# A nanobody against the helix and strand surface of a grass arsenate reductase

The surface this nanobody covers on arsenate reductase (glutathione/glutaredoxin) from Poaceae consists of a helix, the loop leading into it, and a neighboring patch of β-strand. Nothing here has been measured: the structures and all effects on binding are a model's predictions.

Target sequence: MVRGNHRLAIIDVRDEERSYQAHIAGSHHFDSGSFAARMPELVQAASGKDTLVFHCALSQVRGPTCAQMFSDYLSETKEDSGIKNIMVLERGFNGWEASGQPVCRCTDAPCKGTCC

Starting nanobody, numbered sequentially rather than by an antibody scheme: QVQLQESGGGLVQAGSSLRLACAATGSSLILDLMGWYRQAPGKQRGMVAIINLDGVTEYADSVKGRFTISRDNAKNTVYLQMNSLKPEDTATYYCHAMNLGGEGGLYEIISYWGQGTQVTVSS

Predicted structure:
Amino acid sequence: MVRGNHRLAIIDVRDEERSYQAHIAGSHHFDSGSFAARMPELVQAASGKDTLVFHCALSQVRGPTCAQMFSDYLSETKEDSGIKNIMVLERGFNGWEASGQPVCRCTDAPCKGTCC
Amino acid sequence: QVQLQESGGGLVQAGSSLRLACAATGSSLILDLMGWYRQAPGKQRGMVAIINLDGVTEYADSVKGRFTISRDNAKNTVYLQMNSLKPEDTATYYCHAMNLGGEGGLYEIISYWGQGTQVTVSS
Repeated sequence: MVRGNHRLAIIDVRDEERSYQAHIAGSHHFDSGSFAARMPELVQAASGKDTLVFHCALSQVRGPTCAQMFSDYLSETKEDSGIKNIMVLERGFNGWEASGQPVCRCTDAPCKGTCC
Repeated sequence: QVQLQESGGGLVQAGSSLRLACAATGSSLILDLMGWYRQAPGKQRGMVAIINLDGVTEYADSVKGRFTISRDNAKNTVYLQMNSLKPEDTATYYCHAMNLGGEGGLYEIISYWGQGTQVTVSS
């Protein structure tokens, strides 16, 4: 379960959709277009986490691809990041919303997780 | 275990075309994503093109409009049509495949890599 797990971070790799759709509370936005350049920043944002869950709108291509890129990135570094699991949210944000799961519409960067 | 076999690389002149193919073999073979990454000496390996089971694609900006990815799901084979090749396309091209398995609304990622095929584009 992704909600209520403080050792889990949700990584939203949607591009323009983040600006006009809702999002999952507490999620970190690392758009797919700039993802490769921002992977060091993601390591810092994931400090204290052991699990990352990636998603895009549908988790068909962008989400899984960024998850793989980050997995490769962590393998290439020699430091222990503490990340044990890299996973992908089935059906992405659109599936999350369509299944009636709670969403947030705040403009904070990053989302503080308090707007739901 | 999944094995990926690339073919179609070679040495060509700028402006030429090449077609890469990668065939996947193995038991219980569901490959949700297939695609191509490339690595030139001294560079990080980067995504080139990705395609899922439904034909949804993603391309690196540097190849958009010149490269076309396609797949034949019955043969578990992915193709990369590379047109208008430039010297900066010179790299080892790696086939990649990914299984997205799991339960409870989360996928686990299982990745498979080919050994790579060299593409060299001379000016």

At the start, the binder's CDR2 and Leu33 of CDR1 gather around target Val61 in the loop. CDR3 crosses the helix at target Pro64, Ala67 and Gln68, and forms backbone hydrogen bonds with target Val88 and Glu90. From the framework, Arg45 makes a salt bridge to target Asp72.

## CDR3 and the edge of CDR1

Trial 1 changes isoleucine 110 to glutamine, which is predicted to leave the complex essentially unchanged. Neither side chain keeps a contact with the target from this CDR3 position, so there is little to gain or lose. The starting design remains the current lead.

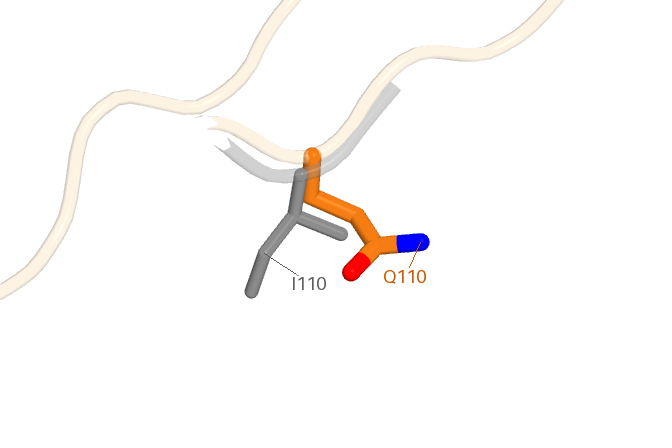
Isoleucine 110 to glutamine, with the old side chain gray and the new one orange; target residues, blue in close-ups, are too distant to appear here. Each close-up shows one of several predicted models, with close polar atoms joined by dashes; the discussion ignores those that don't recur across predictions.

Trial 2 changes methionine 98 to aspartate, and the variant is expected to bind far more weakly than the current lead. In CDR3, Met98 lies against target Pro64 and Gln68; with aspartate, the model cannot place the binder reliably. A short, charged side chain is probably a poor substitute for methionine's long nonpolar reach, and a carboxylate is costly to strip of water. Methionine stays.

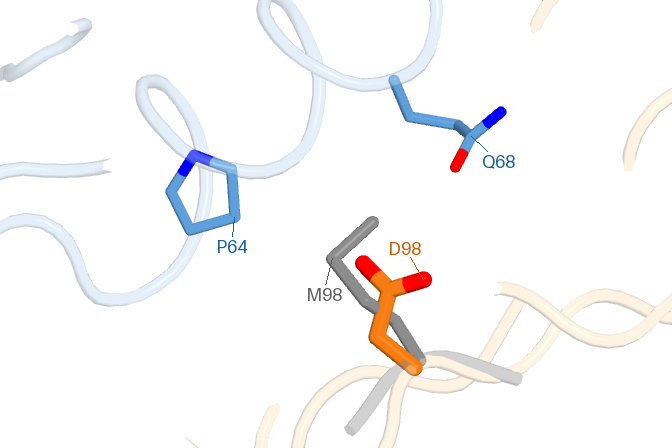
Methionine 98 to aspartate, with the variant overlaid on the earlier pose beside target Pro64 and Gln68.

If the binder takes on leucine 31 to phenylalanine and glutamate 108 to glutamine, as in trial 3, its predicted engagement improves. Position 31 in CDR1 has no lasting target contact before or after, and position 108 in CDR3 rests on target Met87 either way. The contacts do not explain the gain, and neither edit can be credited alone. Both enter the current lead.

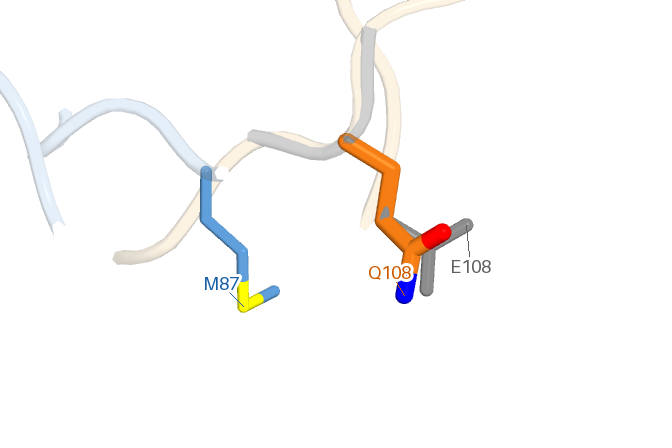
Glutamate 108 to glutamine, beside target Met87.

Trial 4 pairs glycine 105 to glutamine with isoleucine 109 to leucine, leaving the modelled complex about as stable as before. Position 105 keeps its hydrogen bond to target Glu90, a backbone interaction that glutamine can make too. Leu109 stays on target Ala67 but trades Val88 for Gln68. Elsewhere in CDR3, Met98 loses target Pro64, and Tyr107 no longer leans on target Val88. Neither edit is kept.

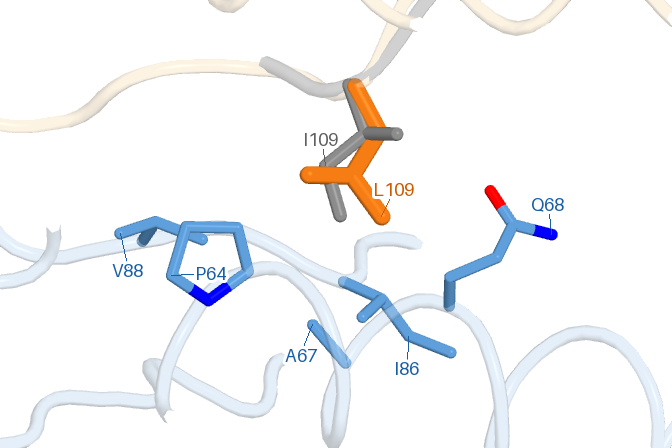
Isoleucine 109 to leucine, among target Pro64, Ala67, Gln68, Ile86 and Val88.

## CDR2 and the loop before the helix

Trial 5 changes the binder's glutamate 58 to leucine, and the variant is predicted to bind tighter than the current lead. The glutamate lies against target Val61 and Arg62, with no salt bridge to the arginine. Leucine keeps both neighbors and adds target Thr65. I infer that a nonpolar side chain better suits the methyl groups of valine and threonine and the aliphatic stem of arginine. Leu58 joins the current lead.

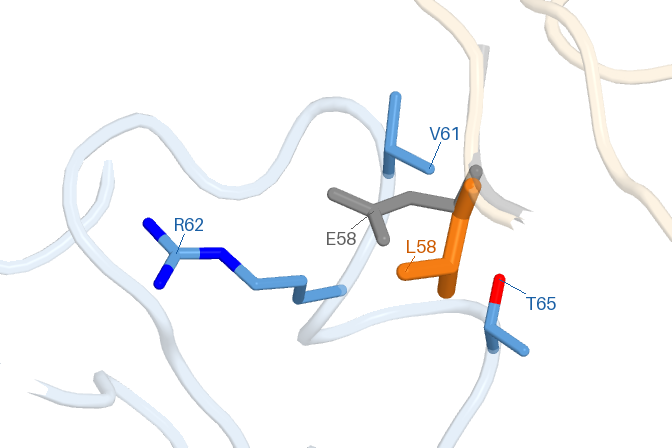
Glutamate 58 to leucine, facing target Val61, Arg62 and Thr65.

With leucine 58 to proline, in trial 6, the binder's engagement is expected to be impaired. Proline only grazes target Val61 and gives up Arg62 and Thr65. The losses spread: binder Val56 leaves target Val61, framework Gln44 leaves target Tyr73, and the salt bridge from binder Arg45 to target Asp72 opens. Proline has less reach and no backbone NH, so it may both uncover the patch and distort the end of CDR2. Leucine stays.

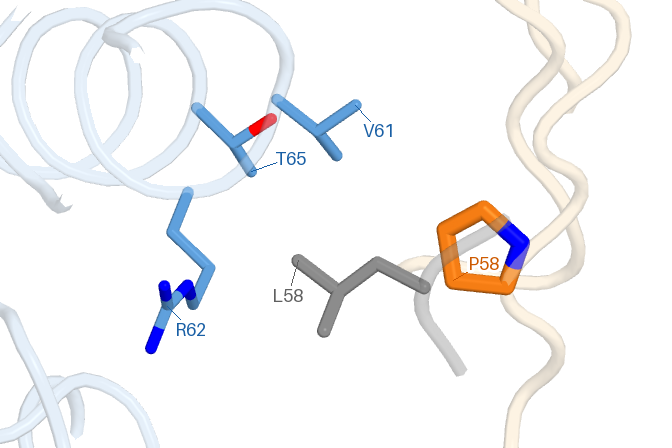
Leucine 58 to proline, with target Val61, Arg62 and Thr65.

Trial 7, valine 56 to arginine, leaves the computed stability of the complex about the same. This CDR2 position exchanges nonpolar contact with target Val61 for a hydrogen bond to target Gln60, while binder Leu33 also loses Val61. The polar gain may offset the lost packing, and the edit is not carried forward.

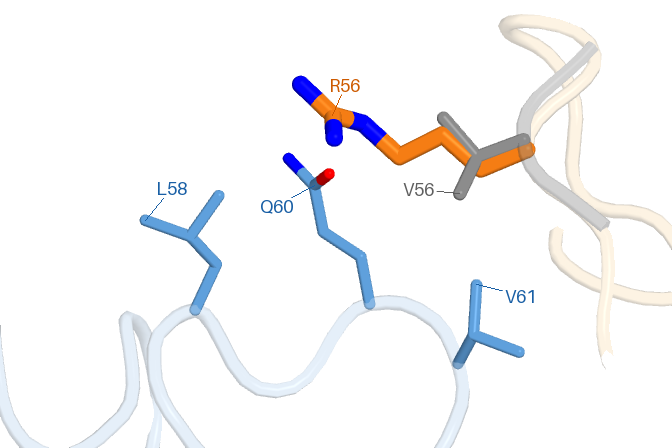
Valine 56 to arginine, near the target's own Leu58, Gln60 and Val61.

Trial 8 changes valine 56 to methionine, and the variant and the current lead are predicted to bind about equally. Methionine meets target Val61 just as valine does, and its extra length finds no new partner. Valine is retained.

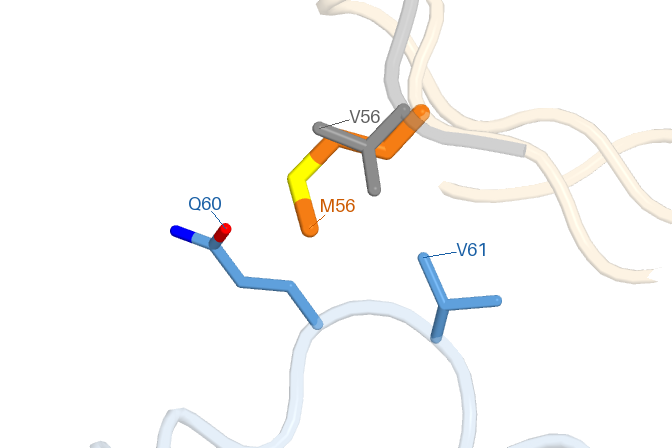
Valine 56 to methionine, beside target Gln60 and Val61.

If the binder takes on valine 56 to isoleucine, as in trial 9, its engagement is expected to be preserved. The contact with target Val61 persists, and the added carbon brings no evident benefit. This position seems tolerant of both size and charge, and the current lead keeps valine.

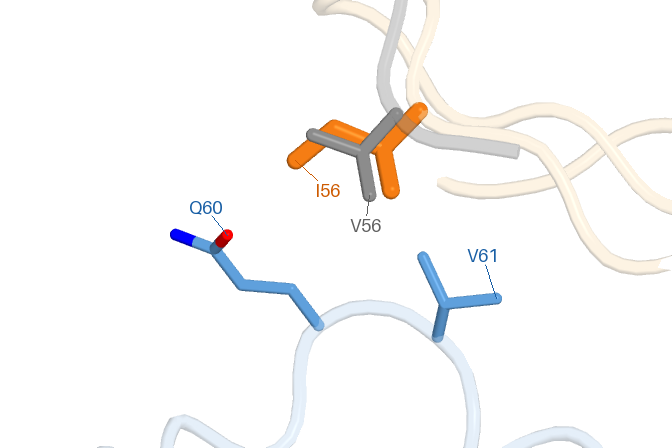
Valine 56 to isoleucine, beside target Gln60 and Val61.

## The strand and loop flanking the helix

Trial 10, glycine 102 to proline, has little predicted effect on the complex. The glycine in CDR3 has no persistent target contact, whereas proline just brushes target Glu90; meanwhile, binder Leu33 slips off target Val61. Stiffening the loop here appears to be tolerated without helping, and the edit is set aside.

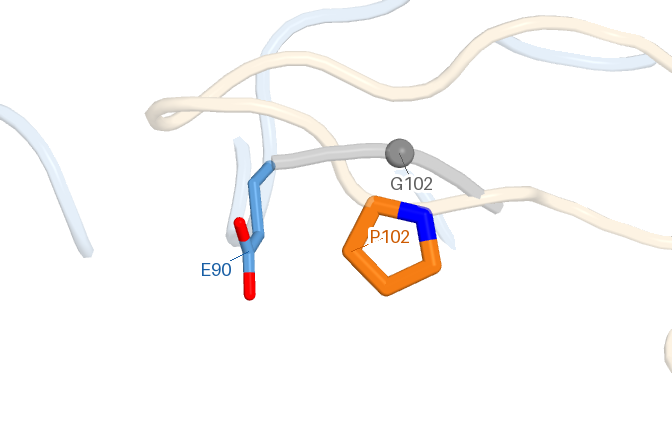
Glycine 102 to proline, near target Glu90.

Trial 11 combines asparagine 52 to glutamine with isoleucine 109 to valine, and the variant is predicted to bind far more weakly than the current lead. In CDR2, the longer Gln52 keeps target Val61 and also reaches Gln60. In CDR3, the shorter Val109 leaves target Ala67 and Val88 for Gln68. Binder Gln44, Val56 and Leu58 lose target Tyr73, Val61 and Arg62, respectively. Such scattered losses suggest that the whole binder sits differently, though the two edits' effects cannot be separated. Both are dropped.

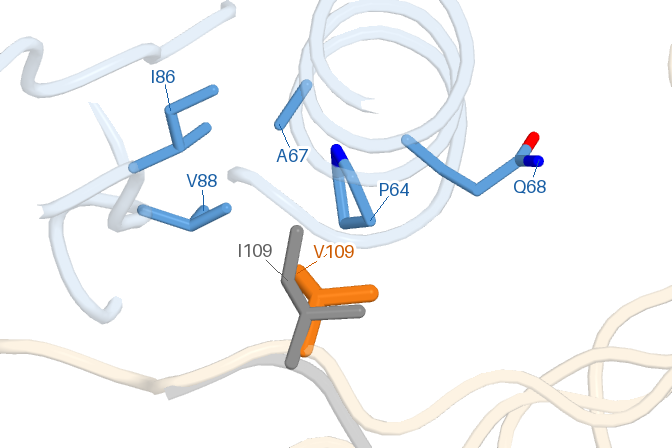
Isoleucine 109 to valine, among target Pro64, Ala67, Gln68, Ile86 and Val88.

With tyrosine 107 to alanine, in trial 12, modelled engagement is largely preserved. Removing the ring costs this CDR3 residue its packing against target Val88, but the backbone hydrogen bond to Val88 and the contact with target Glu90 survive. The main chain therefore seems to do most of the work here. The current lead keeps tyrosine.

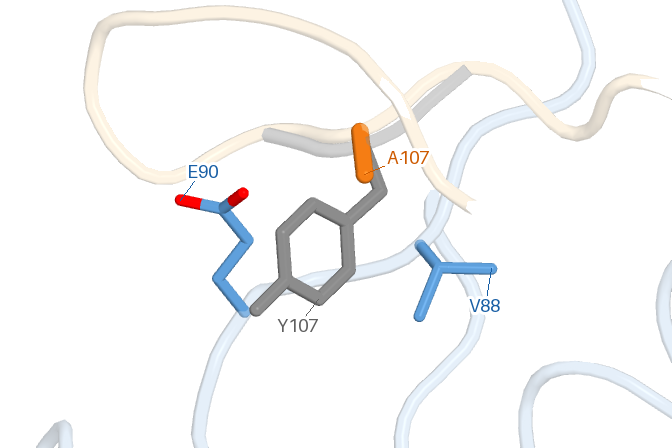
Tyrosine 107 to alanine, alongside target Val88 and Glu90.

Trial 13 joins leucine 33 to asparagine with valine 56 to arginine, and the complex is computed to be about as stable as before. Binder Leu33 covers target Val61 and Pro64, and binder Val56 also touches Val61. Both replacements instead form hydrogen bonds with target Gln60, Asn33 reaching its backbone. The loop apparently accepts polar partners in place of nonpolar ones, without a net gain. Neither edit is adopted.

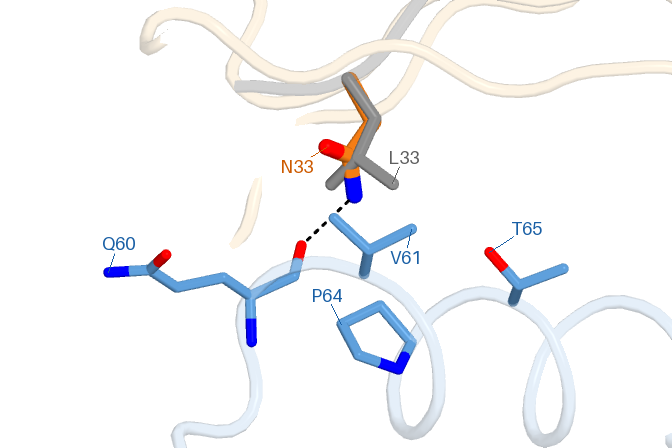
Leucine 33 to asparagine, with target Gln60, Val61, Pro64 and Thr65.

## CDR3 over the helix face

Trial 14 changes methionine 98 to valine, and the variant is expected to bind more weakly than the current lead. Methionine spans target Pro64 and Gln68, whereas valine holds no stable contact, and binder Leu58 also loses target Arg62. Since valine is nonpolar too, hydrophobicity alone seems insufficient. Taken with the aspartate result, this points to a need for reach. Methionine stays.

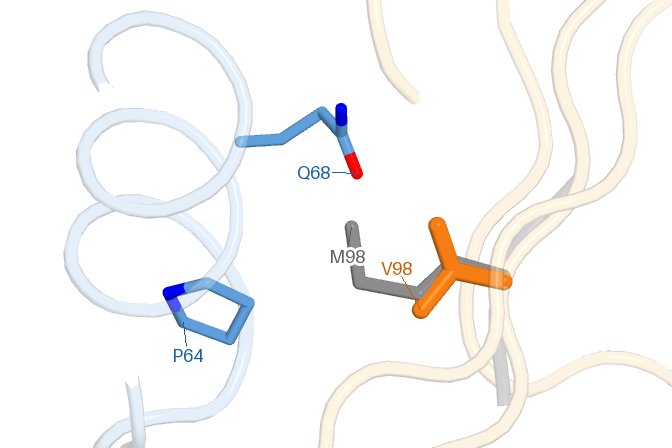
Methionine 98 to valine, facing target Pro64 and Gln68.

If the binder takes on glycine 101 to leucine, as in trial 15, its predicted engagement hardly changes. Neither residue settles against the target from this part of CDR3. Framework Trp113 picks up a contact with target Asp72, to no clear advantage, and the edit is not kept.

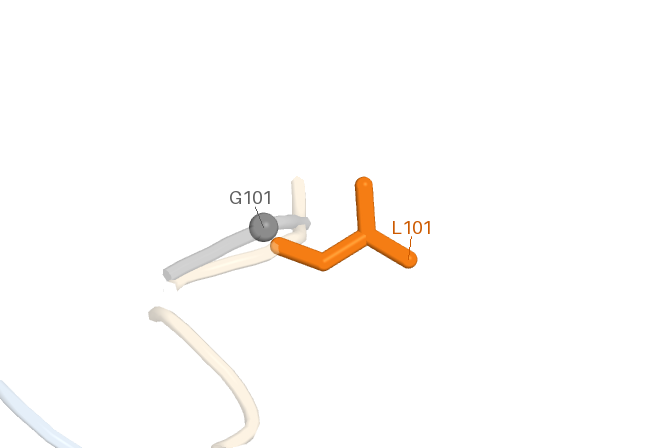
Glycine 101 to leucine, with no target residue near enough to be drawn.

Trial 16 combines valine 56 to arginine with isoleucine 109 to leucine, which is predicted to leave the complex much as it is. Binder Arg56 again swaps target Val61 for a hydrogen bond to Gln60. Binder Leu109 holds target Ala67 but loses Val88, and binder Met98 loses target Pro64. This agrees with the earlier neutral trials containing these edits, and neither is carried forward.

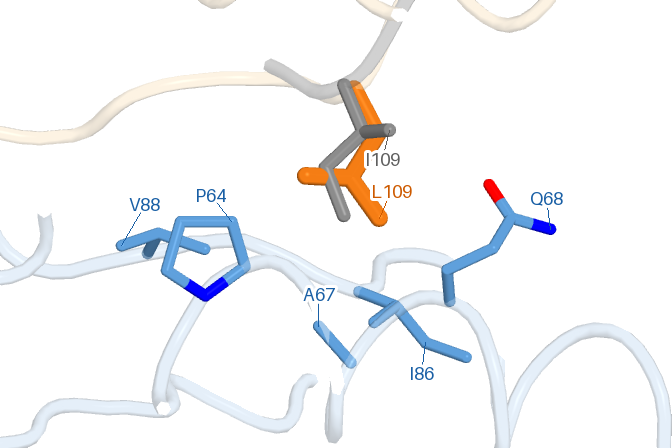
Isoleucine 109 to leucine, shown with target Pro64, Ala67, Gln68, Ile86 and Val88.

## The whole interface

The best design carries leucine 31 to phenylalanine, glutamate 58 to leucine and glutamate 108 to glutamine. It is predicted to bind far better than the starting nanobody, and its interface is modelled with confidence.

Final sequence: QVQLQESGGGLVQAGSSLRLACAATGSSLIFDLMGWYRQAPGKQRGMVAIINLDGVTLYADSVKGRFTISRDNAKNTVYLQMNSLKPEDTATYYCHAMNLGGEGGLYQIISYWGQGTQVTVSS

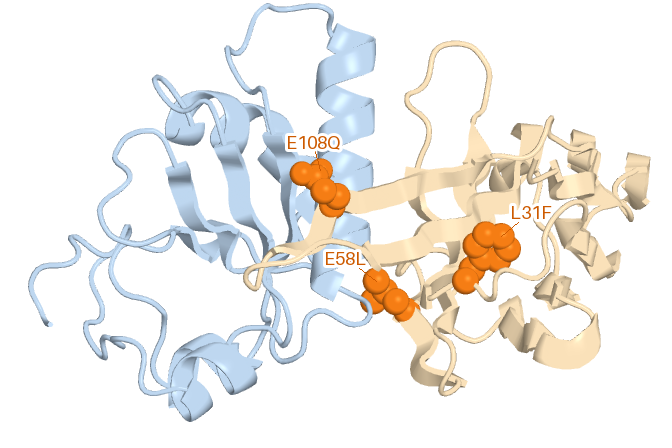
The final complex, with the target pale blue, the binder pale orange and the side chains that differ from the start as orange spheres.

The predictions favor nonpolar side chains long enough to cover the start of the target's helix: leucine at binder position 58 over Val61, Arg62 and Thr65, and methionine at 98 over Pro64 and Gln68. Isoleucine at 109 links target Ala67 to Val88, with leucine tolerated in the pairs tried. Binder Phe31 and Gln108 are favored together, for reasons the contacts do not reveal.

Along the strand, binder positions 105 and 107 supply backbone hydrogen bonds that survive the side-chain changes tried. Binder Leu106 sits among target Val2, Val53, Met87 and Leu89, while framework Gln44, Arg45, Met47 and Trp113 line the helix, although no trial tests these residues. Binder positions 56, 101, 102 and 110 appear permissive.

The predictions argue against short side chains at binder position 98, whether charged or nonpolar, against proline at 58, and against combining glutamine at 52 with valine at 109.